The starting design is an 82-residue minibinder against a eumetazoan CXXC motif containing zinc binding protein, of which the sequence here may be a single domain.

Target: MKTALQISALLENLEHLKAVGDDFRWYLKVTCTSCGEETPDYVYCSPEERFPITGGRGEASLVLKCKLCKRENSIDLVQGSIVPYTQQHSGQFASIVVFDCRGVSLSDFSPRVGWEVKGLESETIFSDTDLKEREWYDYDEKAGQPVSITELRHQFVAVKN

Starting binder: QLSIKSKRVTVEELKELIEEIKSERLRESLRKVVELVEELERNGKEVRIHVKIFEEGGKLNAFVHLLIEKNGERFRIVFLAS

A model of the two together, with the target as the first chain:
């Protein structure tokens, strides 16, 4: 089942917030759909990490064996689904990535480091931004104005096909 | 000369940072910001501080962002000093 991660945030004087790089990490908690066990800590998916699925049936971004029911579950980061959160989205939920989940559902998201943030109508790029506190404050030197990301929230939405 | 990406700091970390700044004028301006933060905290307000130190026009500048909370109300003060 494909699940979109959506975020909502207030962008002040920013063009976009976007996950960049093959080494970017999407930190998630996941719940086994068979037995209801949630992972105790965050696990992550990254574009550059691929793991084989048992039985030679291809690869996924993360393969997990449920400790209770012993079922092998997987999460695959849908290729090409990573998109920026832009100023036009500010204050509204918008999809920023899609996961193909087999045997698990997504139950939490923790933004961490590696985000690219761009100043509004500005050449300024804020690289490797840390969003773990769900708030971020800086100053766009070229545009001469403060910038911020605040009220960062997330939700998961089922995606048809 | 010290340039610093924007980062969250405590009041004590800001005081330490100030002592490393070579511009006396900028140090004096930032000490006044510290005094304001300490007064706000004495009045029961929670203050979160972000600081950035950068060069522009041959001068050392500081950006300071204060997020001030009390009783669920939030407001902010922004300083740009050189």

All structures and binding outcomes here come from computed models of the complex, not from experiment.

The binder lays three strands against a patch of acidic and aromatic target residues. On its first strand, R48 forms a salt bridge with target E135, H50 rests on Y137, and F54 on Y139 and E141. K52 pairs with D138 and E141 and hydrogen-bonds to the backbone of Y139. On the second strand, F63 covers target D138, Y139 and P146, while H65 meets Y137. On the third, R74 pairs with target E135, R76 pairs with E12, and L80 lies against Y139. The binder's loop residue S6 touches target D138 and hydrogen-bonds to the backbone of Y137.

## Trial 1: K52S and R74Q

Against the target, the K52S/R74Q form is predicted to perform far worse than the running best, here the starting design. No reliable pose emerges. Both mutations remove a positive charge facing target acids, and serine is probably too short to reach K52's partners.

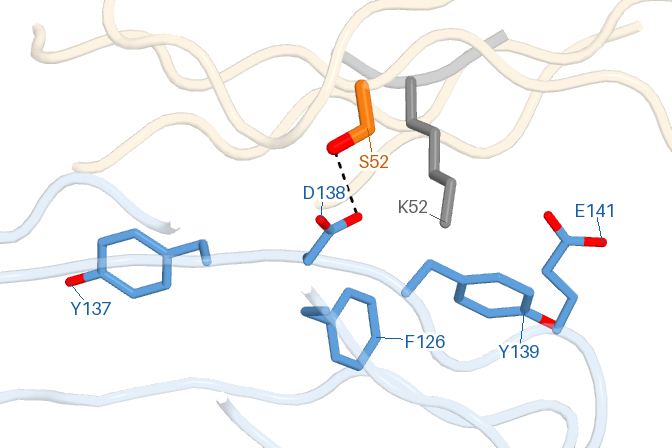
K52S near target D138, Y139 and E141, with the old side chain gray, the new one orange and target residues blue. Only one of the repeated predictions is pictured each time, with dashes for its possible hydrogen bonds; the text goes by what most predictions agree on, which may be fewer bonds.

## Trial 2: R8K and K45A

Predicted affinity after R8K and K45A: about unchanged. Both are loop positions. R8 only grazes target E133, whereas K8 forms a salt bridge with it; position 45 makes no lasting contact either way. An added salt bridge need not bring a gain, and neither mutation is kept.

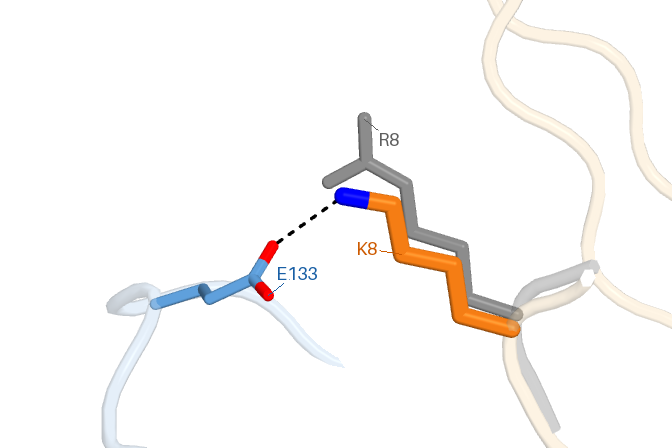
R8K beside target E133.

## Trial 3: L67Q and L80A

L67Q and L80A, applied to this binder, yield a looser predicted binder. On the second strand, L67 brushes target E135 and Y137, and Q67 brushes only Y137. Alanine at 80 loses leucine's contact with target Y139. Reduced hydrophobic cover for the tyrosines is a plausible cause.

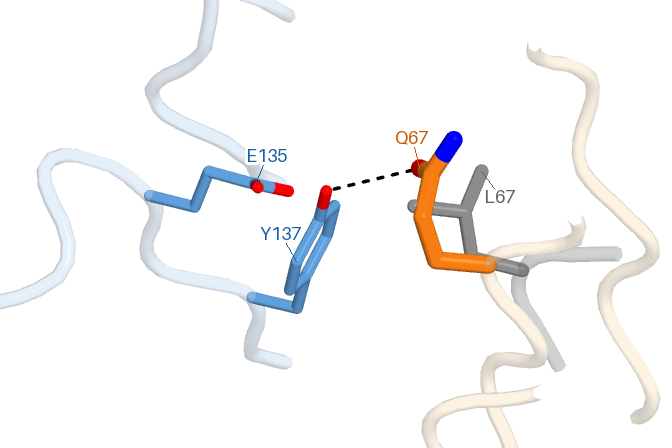
L67Q with target E135 and Y137.

## Trial 4: K5Y and F54W

The K5Y/F54W variant is expected to bind less strongly than the running best. Y5 loses the loop lysine's faint contact with target S127. W54 still lies on Y139 and E141, but binder S6 loses its hold on Y137 and D138, and H50 leaves Y137. The larger ring may disturb how the sheet sits.

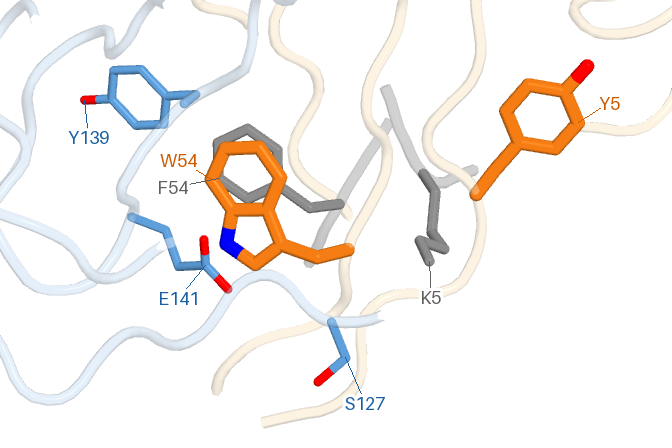
F54W and K5Y with target S127, Y139 and E141.

## Trial 5: F54V, E55V and R76Y

The form carrying F54V, E55V and R76Y is predicted to perform far worse than the running best. Its placement is uncertain. Valine offers less surface than F54 for target Y139, and tyrosine lacks R76's charge for target E12. E55, on the first strand, only skims E141, so its loss seems a weaker explanation.

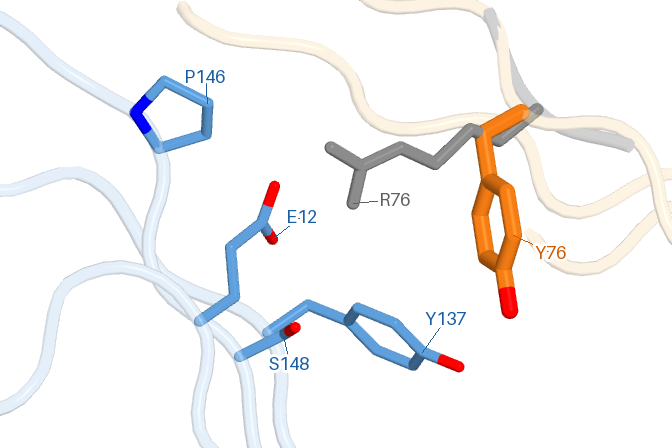
R76Y, laid onto the earlier design's pose, near target E12, Y137 and P146.

## Trial 6: S6N, K52H and R74N

Computed affinity after S6N, K52H and R74N: greatly reduced. The model finds no convincing complex. Histidine is shorter than lysine and mostly neutral, so it probably cannot bridge target D138 and E141. N74 also drops a charge, and N6 enlarges a loop residue that touches the target.

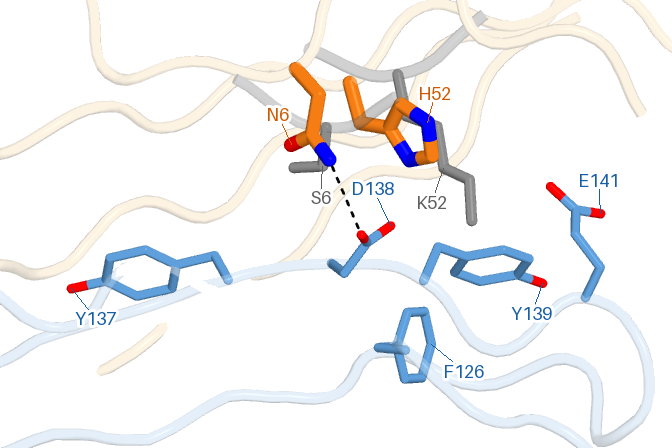
K52H and S6N with target Y137, D138, Y139 and E141.

## Trial 7: S6W, F63Y and R74K

S6W, F63Y and R74K together yield a much looser predicted binder, with no dependable pose. K74 preserves the charge, but tryptophan adds great bulk beside target D138, and Y63 adds a hydroxyl to the ring covering Y139 and P146. Crowding at either site could be responsible.

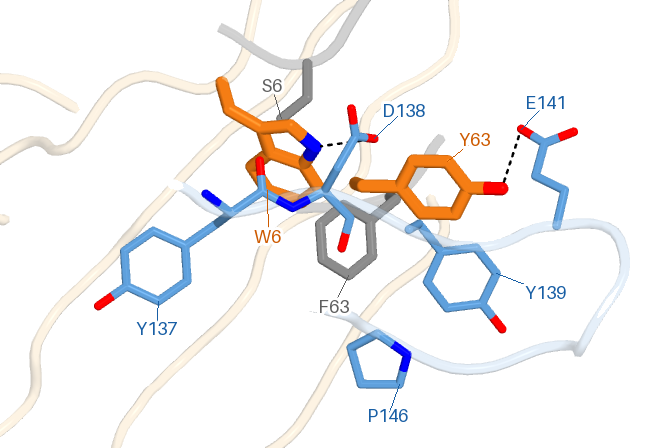
S6W and F63Y with target Y137, D138, Y139 and P146.

## Trial 8: S6A and H65M

The S6A/H65M variant is predicted to bind far more strongly than the running best. A6 gives up serine's hydrogen bond but stays against target D138. M65 takes over histidine's contact with target Y137, and binder L67 now settles on that ring too. Flexible, nonpolar methionine may complete a better hydrophobic seat for the tyrosine, though the mutations cannot be credited separately. Both are carried forward.

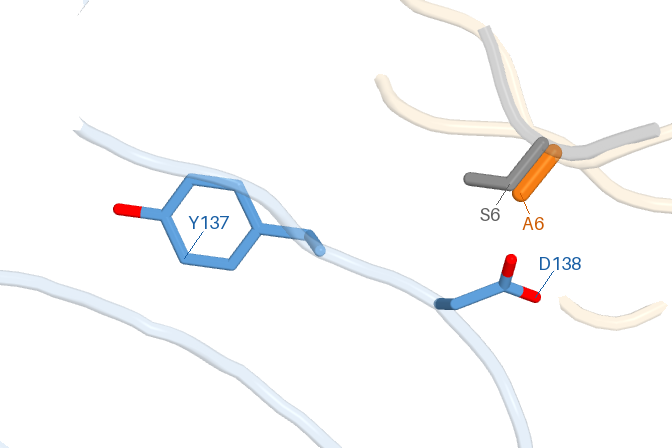
S6A beside target Y137 and D138.

## Trial 9: K32R, E56S and R74K

Against the target, the K32R/E56S/R74K form is expected to perform better than the running best. Position 32, in the second helix, makes no lasting contact before or after. Neither does position 74, whose starting salt bridge is already absent. E56, on the first strand, grazes target E141, and S56 stays clear. Removing an acid there may ease repulsion, but no new contact explains the gain. All three mutations are kept.

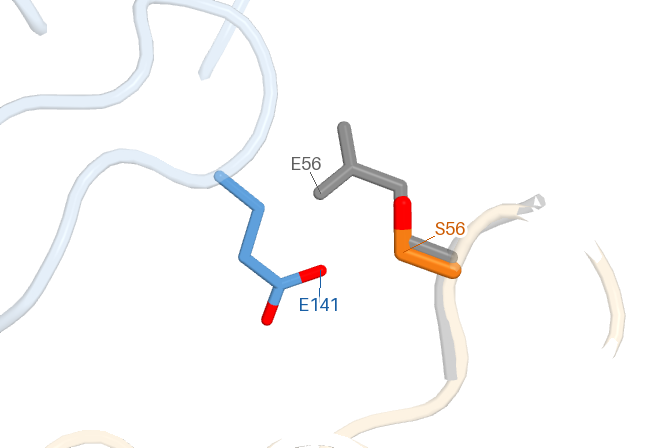
E56S near target E141.

## Trial 10: A6F and F54R

Modelled affinity after A6F and F54R: sharply reduced. F6 reaches target Y137 as well as D138, R54 forms a salt bridge with E141, and binder R76 gains contact with P146. However, position 54 leaves Y139, K52 no longer rests against E141, and F63 loses D138 and P146. The new contacts apparently fail to repay the disrupted central packing.

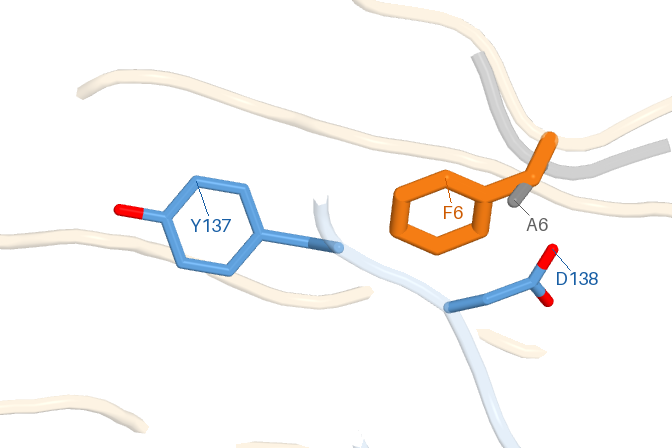
A6F beside target Y137 and D138.

## Trial 11: K52Q, F63M and R76F

Applied to this binder, K52Q, F63M and R76F yield a far looser predicted binder. No pose is well supported. Glutamine can hydrogen-bond but lacks K52's charge, phenylalanine cannot pair with target E12, and methionine lacks F63's flat face. Any of these losses could matter.

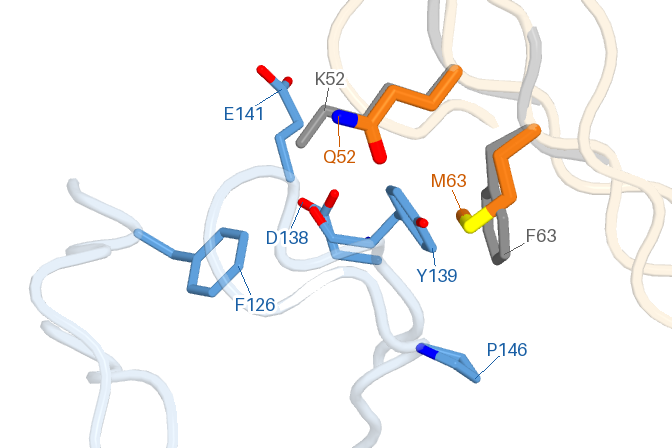
K52Q and F63M, laid onto the earlier design's pose, with target D138, Y139, E141 and P146.

## Trial 12: K52E and R76K

The K52E/R76K variant is computed to bind far less strongly than the running best, and it finds no settled position. K76 retains a positive charge for target E12, whereas E52 would put an acid between D138 and E141. That charge reversal is the likelier cause.

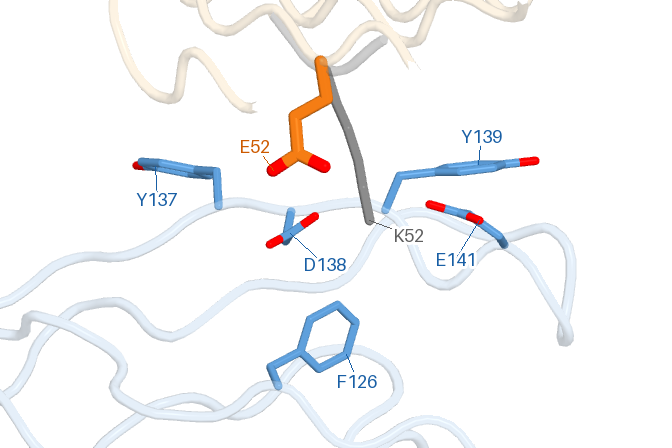
K52E, laid onto the earlier design's pose, with target D138, Y139 and E141.

## Trial 13: F63H, L67N and R76T

The F63H/L67N/R76T form is predicted to perform far worse than the running best. The docking is again uncertain. Smaller, more polar residues replace the binder's hydrophobic cover for target Y137, Y139 and P146, and threonine cannot make the salt bridge to E12. These losses may well compound.

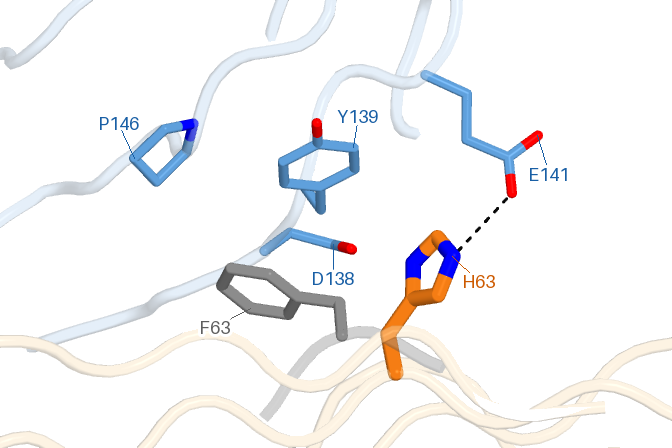
F63H with target D138, Y139, E141 and P146.

## Trial 14: A6I and L80M

Expected affinity after A6I and L80M: reduced. M80 keeps leucine's contact with target Y139. I6 adds Y137 to its contact with D138, but binder F63 loses D138, as it does in the A6F variant. This suggests that bulk at position 6 interferes with the packing nearby, although M80 may contribute.

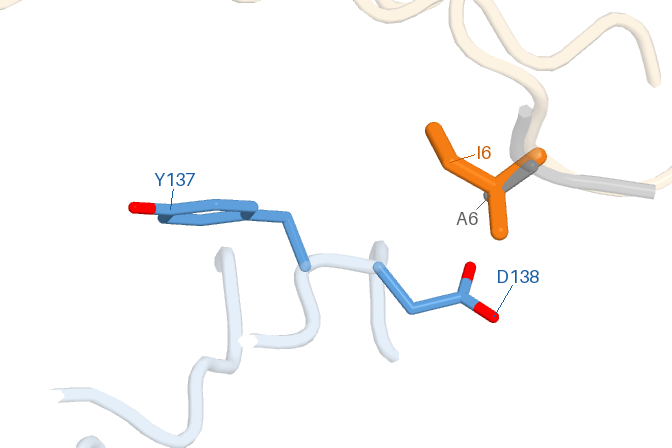
A6I beside target Y137 and D138.

## Trial 15: F54E, R76M and L80M

F54E, R76M and L80M yield a much looser predicted binder. The pose shifts. E54 leaves target Y139 and sits near the like charge of E141, M76 trades the E12 salt bridge for contact with Y137, and M80 stays on Y139. Binder K52 loses E141, F63 moves from D138 to E141, M65 gains D138, and K5 hydrogen-bonds to the S127 backbone. Repulsion and lost salt bridges probably outweigh the new contacts.

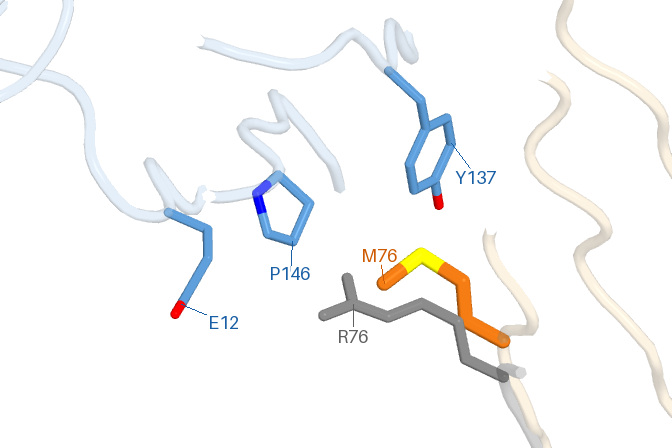
R76M with target E12, Y137 and P146.

## Trial 16: K52Y and F54Q

The K52Y/F54Q variant is predicted to bind far less strongly than the running best. The model cannot place it reliably. The first strand loses both its charge for target D138 and E141 and the ring at 54, and a tyrosine at 52 seems unable to stand in for either.

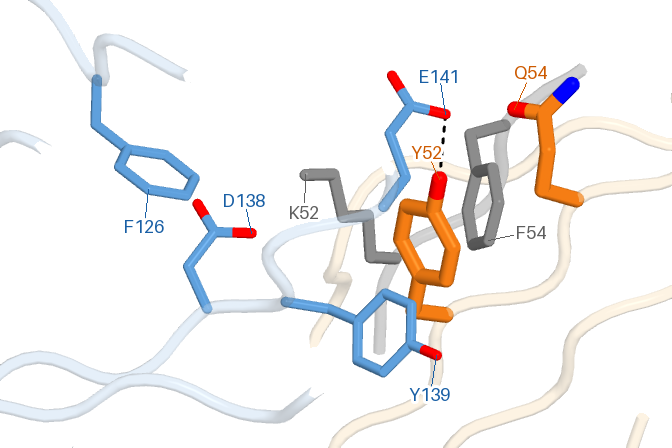
K52Y and F54Q with target D138, Y139 and E141.

The best design overall is that of trial 9, carrying S6A, K32R, E56S, H65M and R74K. It is predicted to bind far better than the start, with a confidently modelled interface.

Final binder: QLSIKAKRVTVEELKELIEEIKSERLRESLRRVVELVEELERNGKEVRIHVKIFESGGKLNAFVMLLIEKNGEKFRIVFLAS

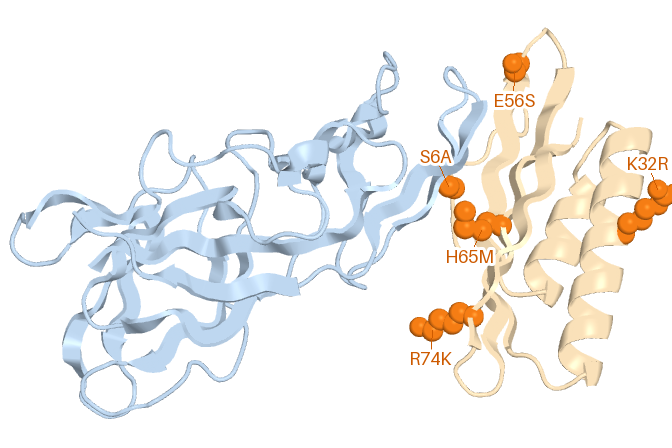
The final complex, with the target pale blue, the binder pale orange and side chains that differ from the start as orange spheres.

The predictions favor a binder that covers the target's Y137 and Y139 with nonpolar side chains and meets the surrounding acids with positive charge. Binder H50, M65 and L67 seat Y137, while F54, F63 and L80 seat Y139, with F63 also reaching P146. Long basic side chains supply the salt bridges: R48 to target E135, R76 to E12, and K52 to D138 and E141. Every variant that replaces K52 or F63 lacks a reliable pose, and every variant that replaces F54 or R76 is predicted to be weaker.

The models also favor a small residue such as alanine at binder position 6, and they tolerate lysine at 74. They argue against bulk at 6, acids at 52 or 54 near target E141, and smaller or more polar replacements for the residues covering the tyrosines. Since every trial combines mutations, these single-position preferences remain inferences.